# Shaping an antibody against the C.SnaBI control protein

The target is the bacterial C.SnaBI control protein: MNSLSTAIAQALVKYRHLSHLSQEELADAAGIHRTYVSQIERGLKMPTVAILFKISKALNIRASDLIGEIEGQYAELQD

The starting binder is an antibody Fv: VH: QVQLVQSGAEVKKPGASVKVSCKAFGYTNTNDTFHWVRQAPGQGLEWVGWILFKYGKINYAQKFQGRVTMTRDTSISTAYMELSRLRSDDTAVYYCARTQGPFDTFEIWGQGTMVTVSS VL: DIQMTQSPSSVSASVGDRVTIACRASESVEFILNWYQQRPGKAPQLLIYASSRLASGVPSRFSGSGSGTDFTLTINSLQPEDFATYYCQQLGRAPYTFGGGTKLEIK

Computed backbone of the complex, before any changes:
Amino acid sequence: MNSLSTAIAQALVKYRHLSHLSQEELADAAGIHRTYVSQIERGLKMPTVAILFKISKALNIRASDLIGEIEGQYAELQD
Amino acid sequence: QVQLVQSGAEVKKPGASVKVSCKAFGYTNTNDTFHWVRQAPGQGLEWVGWILFKYGKINYAQKFQGRVTMTRDTSISTAYMELSRLRSDDTAVYYCARTQGPFDTFEIWGQGTMVTVSS
Amino acid sequence: DIQMTQSPSSVSASVGDRVTIACRASESVEFILNWYQQRPGKAPQLLIYASSRLASGVPSRFSGSGSGTDFTLTINSLQPEDFATYYCQQLGRAPYTFGGGTKLEIK
């Protein structure tokens, strides 16, 4: 698991919890499989830009908001 | 475009219960969260809790735990807040507000429902 | 619970003035802080969300800043319609507590 996949996982967990959604509920809203949400949040999968847009729509944010959070998390992890 | 219309004013005696409704007009079927906020006369705003409309999940402020019940009926786009064992300091205007997404932006508010608790 | 301390409790200012209202949280809420305007007899109206983001339809004379525990709402070039009470609200952790309010009186 690398720093970028960790940053994506942390950003997704944070924003999903702030939206009051379970992994299954986010997957349903985004039109993706629950296993895929779980794998992203565990740092096991790197989502495509297309998947990030689906997730952002389900969270009712701009894709740039999600990417901005990912960037912030990534900066925190760099050593 | 989206409007929230609340039920009318209520006068209740101490010990009774009240159930306030909040009907949404316009787009529904989203991950909307409905918040309830109250305001005693001449006082500030107090958050009561939320219900996640699509899934029925709830979260109540500890102060109201055990006395408040939030429900919804998705078939008529209506959220409800019931407050039991009323006392005089529950006298307030009760607002519903609709939000969505992780920032909980309270963009759309109902007109408010005055609940008066008097002996 | 996170306590929100808002100051001043009231302020008098003239049309055209710059007014700044402060809000302090008892613990960090990061940037998850909203500002509302409430006119007498009306429901609150969202002005600012996520500390600094202007809500749709809100005039650019309103701005928000801050993060962590210290936040400000600024009204540049105060207008007559800005006479109202202003509230901050944290949404970092439930219960989503409000500040005590700031009554803005225009003279």
């Amino acid at each position: 698991m690398n720093s970028l996949s960790t940053a994506i996982a942390q950003a997704l967990v944070k924003y999903r919890h702030l939206s009051h959604l379970s992994q299954e509920e986010l997957a349903d809203a985004a039109g993706i499989h629950r296993t895929y949400v779980s794998q992203i949040e565990r740092g096991l999968k790197m989502p495509t830009v297309a998947i990030l847009f689906k997730i952002s729509k389900a969270l009712n944010i701009r894709a740039s908001d999600l990417i901005g959070e990912i960037e912030g998390q990534y900066a925190e992890l760099q050593d | 475009q989206v409007q929230l219309v609340q039920s009318g004013a209520e006068v209740k005696k101490p010990g009774a219960s009240v159930k306030v409704s909040c009907k949404a007009f316009g787009y529904t079927n989203t991950n909307d969260t409905f918040h309830w906020v109250r305001q005693a006369p001449g006082q500030g705003l107090e958050w009561v809790g939320w219900i996640l409309f699509k899934y029925g999940k709830i979260n109540y402020a500890q102060k109201f735990q055990g006395r408040v019940t939030m429900t919804r009926d998705t078939s008529i786009s209506t959220a409800y807040m019931e407050l039991s064992r009323l006392r005089s300091d529950d006298t307030a205007v009760y607002y519903c507000a609709r939000t969505q997404g992780p920032f909980d932006t309270f963009e759309i508010w109902g007109q408010g429902t005055m609940v008066t608790v008097s002996s | 619970d996170i306590q929100m301390t808002q100051s001043p409790s009231s302020v008098s200012a003239s049309v055209g003035d710059r007014v700044t209202i402060a809000c302090r949280a008892s613990e960090s809420v990061e940037f998850i802080l909203n500002w509302y305007q409430q006119r007498p007899g009306k429901a609150p109206q969202l002005l600012i969300y996520a500390s600094s983001r202007l809500a749709s339809g809100v005039p650019s004379r309103f701005s928000g800043s801050g993060s962590g525990t210290d936040f400000t709402l600024t009204i540049n070039s105060l207008q007559p319609e800005d006479f109202a009470t202003y509230y901050c609200q944290q949404l970092g952790r439930a219960p989503y507590t409000f500040g005590g309010g700031t009554k803005l009186e225009i003279k």

Numbering runs sequentially along each chain, without an antibody numbering scheme. Binder residues are marked VH or VL, and unmarked residues belong to the target.

The site combines hydrophobic side chains (Y15, L18, L21, L59, I61) with the polar loop residues H20 and N60. Nearby helices supply charges, including K14, E25, D28, D65 and E69. At the start, VH P102 rests against Y15, L18 and I61, while VH K54 and VH K57 pair with D28 and E25.

All structures here, and all verdicts on whether a swap helps binding, are computed rather than measured. Each round starts from the best design so far, called the reference.

## 1. What do VH T33I, D104N and E107D do together?

They make a better predicted binder, which becomes the reference. In CDR-H1, VH I33 lies against H20 as the threonine did. In CDR-H3, VH N104 gives up the aspartate's hydrogen bond to H20 and only grazes L18, while VH position 107 still makes no stable contact.

Elsewhere, VL Y96 gains a hydrogen bond to H20, VH F103 settles against D65, and VH Y55 leaves L21. This rearrangement may explain the gain, but no single swap can be credited.

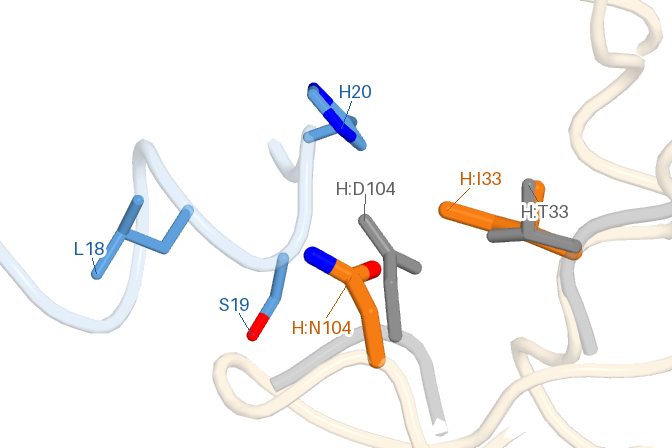
VH T33I and D104N beside L18, S19 and H20, with old side chains in gray, new ones in orange and target residues in blue. Dashes in these pictures mark polar contacts in a single prediction; the description keeps to bonds found in a majority of the models.

## 2. How does VL I32L fare?

The variant is predicted to bind more tightly, and the swap is kept. Leucine moves the branch in this CDR-L1 side chain one carbon farther from the backbone. It only brushes L18, where isoleucine packed against it, so the contacts do not explain the improvement.

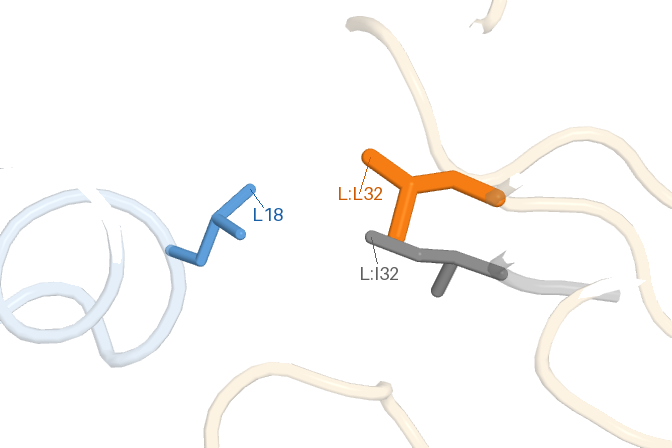
VL I32L next to L18.

## 3. What happens with VH Y55F and F103L plus VL R53G and Y96D?

This is a poorer predicted binder, so the reference stands. Without its hydroxyl, VH F55 cannot hydrogen-bond to D28, though it touches L21 and E25. VL G53 loses the salt bridge to D65, and VL D96 loses the hydrogen bond to H20. VH L103 retains the phenylalanine's partners, Y15, I61 and D65.

VH I33, K54 and Q100 also lose contacts. The missing polar links are a plausible cause of the decline.

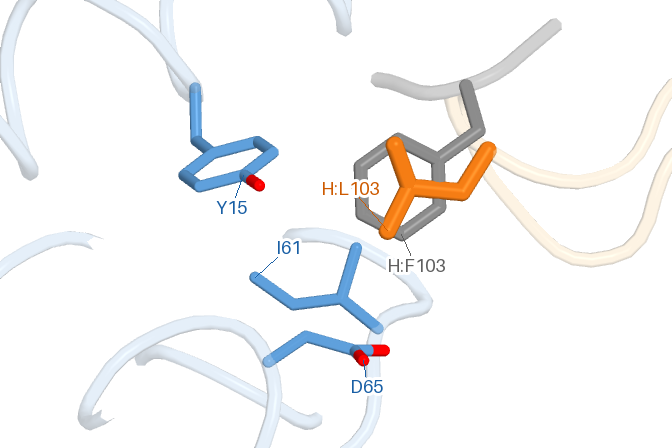
VH F103L among Y15, I61 and D65.

## 4. Where do VH N29S, W50Q and Y55K with VL L32I lead?

The design is predicted to bind far more weakly and is dropped. In the reference, VH N29 hydrogen-bonds to N60, VH W50 lies against H20, and VH Y55 engages E25 and D28. The variant has no reliable placement, so its contacts are unknown. Removing two aromatic rings from CDR-H2 may cost important packing, and VL L32I also reverses round 2.

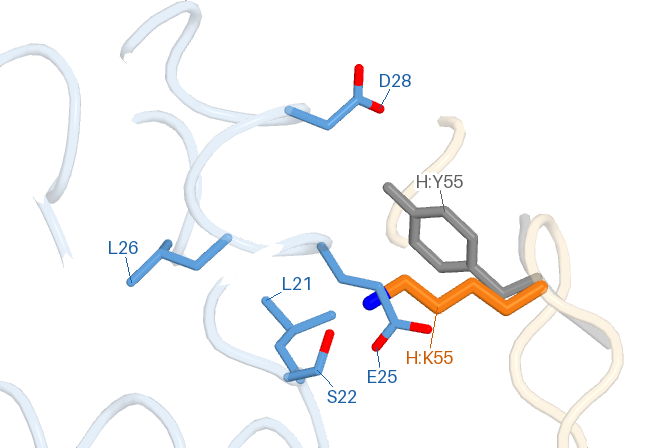
VH Y55K laid onto the reference's pose, near L21, E25 and D28.

## 5. What about VH N29Y, Q100T and F103H with VL E30Y?

The result is a far poorer predicted binder, and none of the swaps is kept. Beforehand, VH N29 and Q100 meet N60, VH F103 covers Y15, I61 and D65, and VL E30 forms a salt bridge with K14. Histidine is more polar than phenylalanine, and tyrosine lacks glutamate's charge. Either could matter, but the modelled complex is too uncertain to say.

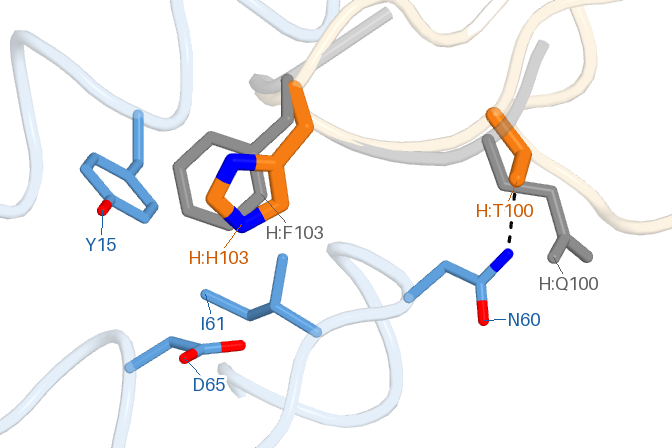
VH F103H and Q100T with Y15, N60, I61 and D65.

## 6. Does VL F31Y change anything?

Predicted binding stays about the same, and the reference keeps its phenylalanine. That CDR-L1 ring just reaches K14, whereas tyrosine makes a hydrogen bond to E69. A new bond need not bring a net gain, perhaps because both partners must give up bonds to water.

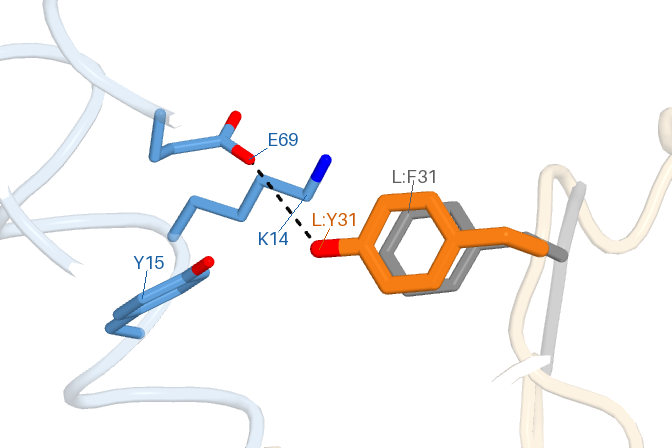
VL F31Y near K14, Y15 and E69.

## 7. What is the effect of VL L91V?

It gives a better predicted binder and a new reference. Neither leucine nor valine at this CDR-L3 position holds a contact with the target, but VH Q100 gains a hydrogen bond to N60. The effect looks indirect: a smaller side chain may let the neighbouring loops settle differently.

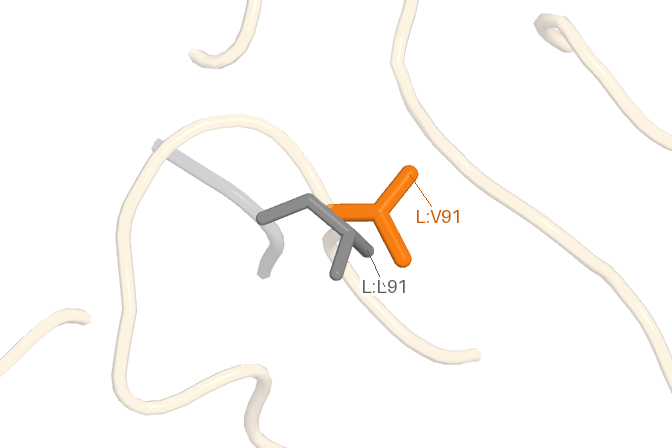
VL L91V, with no target residue close enough to draw.

## 8. How do VH W50I, Q100H and P102H play out?

Together they are predicted to bind more weakly, and they are discarded. VH P102 nestles among Y15, L18, L59 and I61, but histidine there meets D65 instead. VH H100 loses the hydrogen bond to N60, while VH I50 still touches H20.

Other contacts shift too: VH F103 moves from D65 to L18, and VH N31 and L52 leave L21. A compact, rigid proline probably suits the hydrophobic patch better than a polar ring, though that swap is not tested alone.

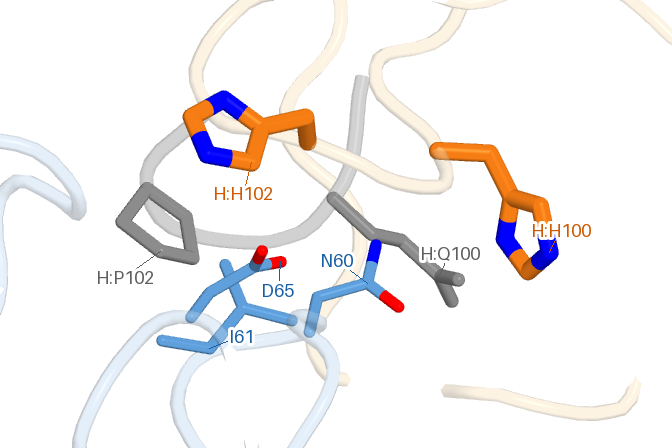
VH P102H and Q100H near N60, I61 and D65, with the old binder laid onto the new pose.

## 9. What comes of VH F103I and N104L with VL R53G and Y96L?

A far poorer predicted binder emerges, leaving the reference unchanged. No trustworthy pose is available, but the swaps remove the VH F103 ring, the charge that pairs VL R53 with D65, and the VL Y96 hydroxyl that bonds to H20. Glycine would relieve the crowding of positive charges between VL R53 and the target's R62, yet any such benefit appears outweighed.

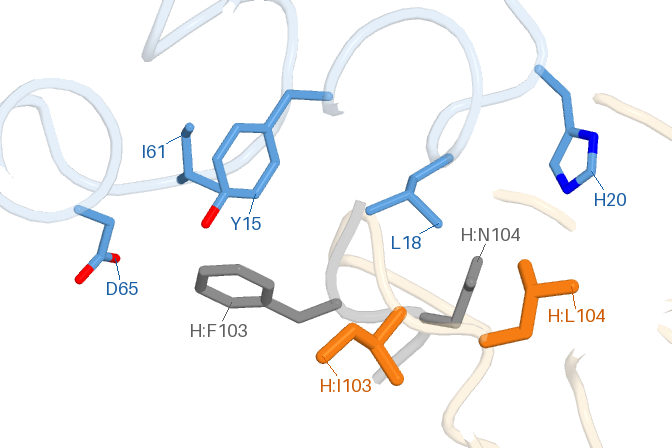
VH F103I and N104L with Y15, L18, H20, I61 and D65.

## 10. What does VL E30T do alone?

This variant is predicted to bind more weakly, so glutamate stays. The short, neutral threonine loses the CDR-L1 salt bridge to K14 and finds no replacement, and VH N31 also slips off L21. As a single swap, this is good evidence that the predictions favor an acid facing K14.

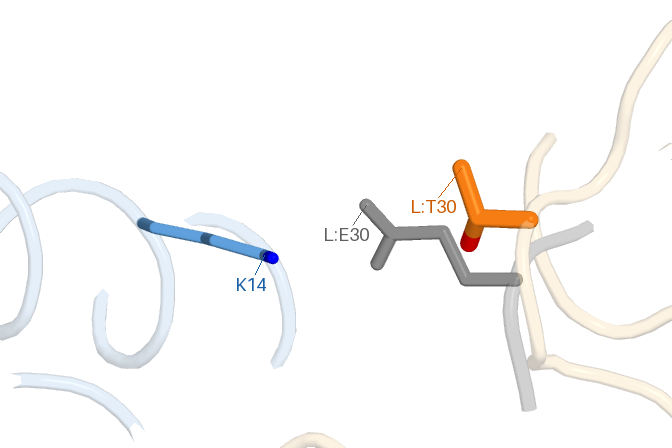
VL E30T beside K14.

## 11. What if VL F31Y comes with VL R93K and A94E?

The combination is a better predicted binder, and all three swaps carry forward. Where phenylalanine only skimmed Y15, VL Y31 hydrogen-bonds to both Y15 and E69. In CDR-L3, VL E94 adds a hydrogen bond to H20 that alanine lacked, while VL position 93 remains out of contact.

VL F31Y alone was neutral in round 6, so the gain may depend on its companions or on the changed background.

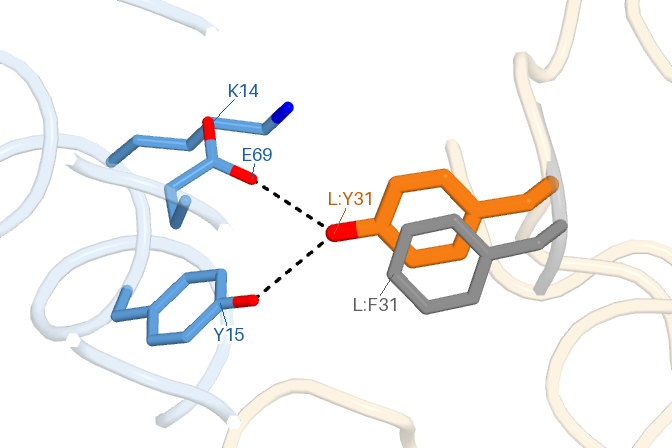
VL F31Y with K14, Y15 and E69.

## 12. Do VH N29M, F53I and I58T make a difference?

They yield a poorer predicted binder and are set aside. None of these positions has a lasting target contact before or after, including VH N29, which by now no longer bonds to N60. VH L52 does lose its packing against L21, hinting at a shift in CDR-H2, but the contacts explain little.

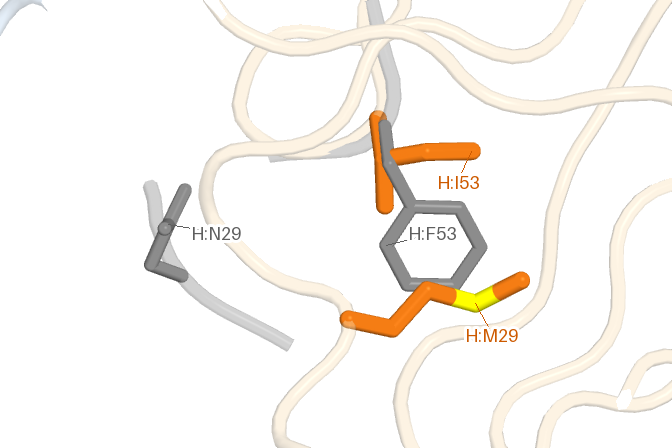
VH N29M and F53I, with the old binder laid onto the new pose and no target residue close enough to draw.

## 13. And VH L52S, F53I and I58T with VL G92L?

This set is predicted to bind more tightly and becomes the reference. The contacts do not show why. VH S52 gives up the leucine's hold on L21, VH I53 and T58 stay clear of the target, and VL L92 grazes L18 as glycine did. The hydrogen bonds from VH Y55 to D28 and from VL E94 to H20 also disappear.

VH F53I and I58T now appear in both a losing and a winning set, a reminder that a group's outcome cannot be assigned to each member.

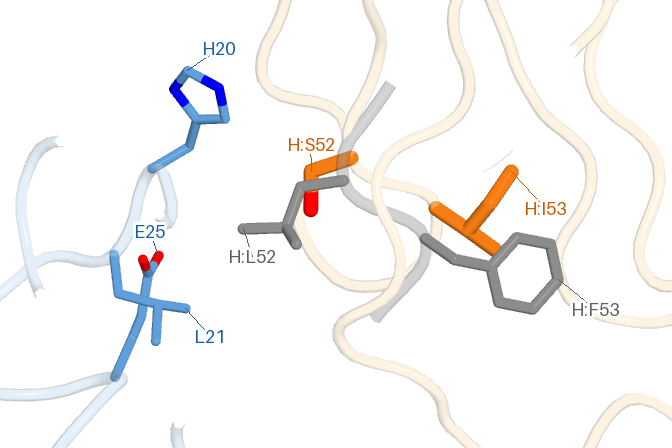
VH L52S and F53I near H20, L21 and E25.

## 14. What follows from VH F34I, Q100R and T105E with VL A55G?

The design is a better predicted binder and takes over as the reference. Only VH position 100 contacts the target. Arginine preserves the glutamine's packing against N60 and hydrogen-bonds to it through its own backbone, so there is no sign of a new charge pair. The other swaps might adjust loop shape, but their contributions cannot be separated.

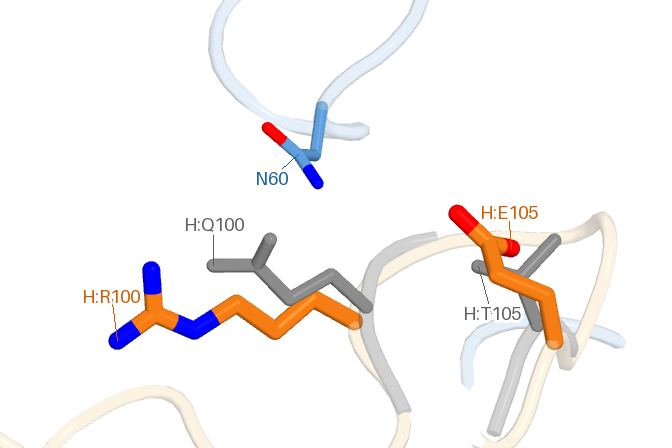
VH Q100R and T105E with N60.

## 15. How does the design respond to VH G56D?

Predicted binding is essentially unchanged, and the swap is not adopted. Neither residue at this CDR-H2 position engages the target, which may be why the added charge is tolerated.

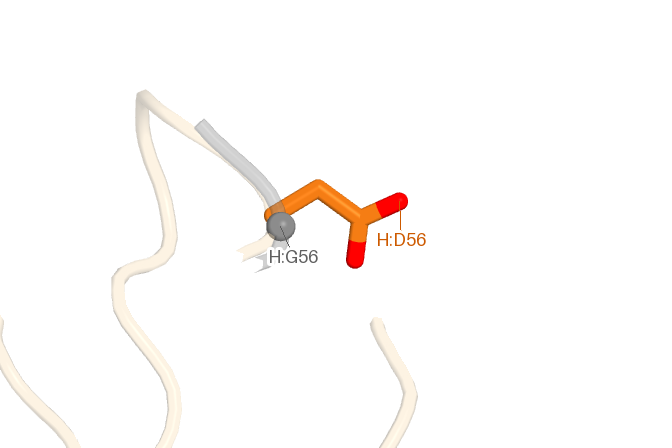
VH G56D, with no target residue within drawing range.

## 16. What do VH W50N and Y55T with VL L32I bring?

The variant is predicted to bind far more weakly, and the reference holds. VH N50 loses the tryptophan's contact with H20, VH T55 scarcely reaches E25, and VL I32 leaves L18, which leucine now packs against in the reference.

The losses spread: VH K57 releases both E25 and the H20 backbone, and VH R100 loses its hydrogen bond to N60. As in round 4, the large CDR-H2 rings may help seat the wider interface, although both rounds also include VL L32I.

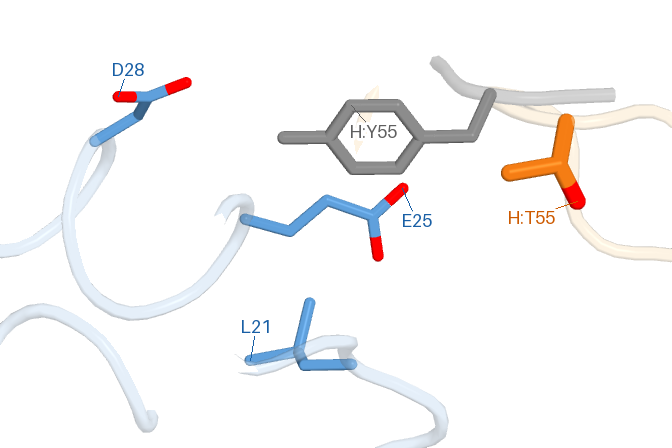
VH Y55T near L21, E25 and D28.

## 17. How do VH G101L, F103M and N104W turn out?

They produce a far poorer predicted binder and are rejected. In the reference, VH G101 lies close to L18, S19, L59 and N60, VH F103 rests on Y15, I61 and D65, and VH N104 hydrogen-bonds to the L18 backbone. Leucine and tryptophan may be too bulky for this close approach, but the variant cannot be placed reliably enough to check.

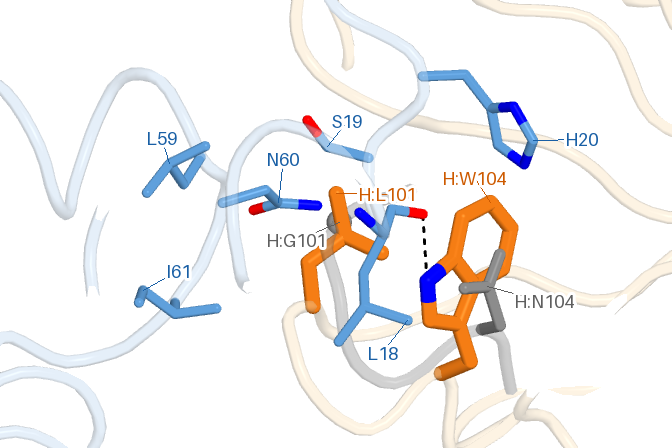
VH G101L and N104W among L18, S19, H20, L59, N60 and I61.

## What does this target want from a binder?

The best design comes from round 14 and carries the swaps of rounds 1, 2, 7, 11, 13 and 14. It is a far better predicted binder than the start, with a confidently modelled interface.

Its sequence is: VH: QVQLVQSGAEVKKPGASVKVSCKAFGYTNTNDIIHWVRQAPGQGLEWVGWISIKYGKTNYAQKFQGRVTMTRDTSISTAYMELSRLRSDDTAVYYCARTRGPFNEFDIWGQGTMVTVSS VL: DIQMTQSPSSVSASVGDRVTIACRASESVEYLLNWYQQRPGKAPQLLIYASSRLGSGVPSRFSGSGSGTDFTLTINSLQPEDFATYYCQQVLKEPYTFGGGTKLEIK

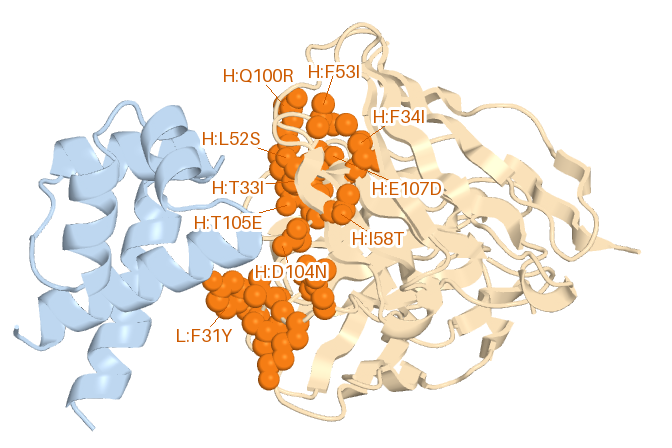
The final complex, with the target in pale blue, the binder in pale orange and side chains that differ from the start as orange spheres.

At the centre, the predictions favor a close-fitting CDR-H3, with compact VH P102 and aromatic VH F103 covering the patch of Y15, L18, L59 and I61. Around them sit a tiny VH G101, VH N104 bonded to the L18 backbone, and a long VH R100 against N60. Beside L18, leucine is preferred to isoleucine at VL position 32.

Around H20, they favor packing from VH I33 and W50, with hydrogen bonds from VL Y96 and VH K57. Farther out, they favor complementary charges: VH K54 for D28, VH K57 for E25, VL R53 for D65 and VL E30 for K14. Tyrosines complete the rim, with VH Y55 against E25 and VL Y31 bonded to Y15 and E69.

The predictions argue against removing the acid at VL position 30. With less certainty, because these swaps came in groups, they also argue against shrinking the aromatics at VH positions 50 and 55, adding bulk or polarity at the CDR-H3 tip, and stripping the polar groups from VL R53 and Y96.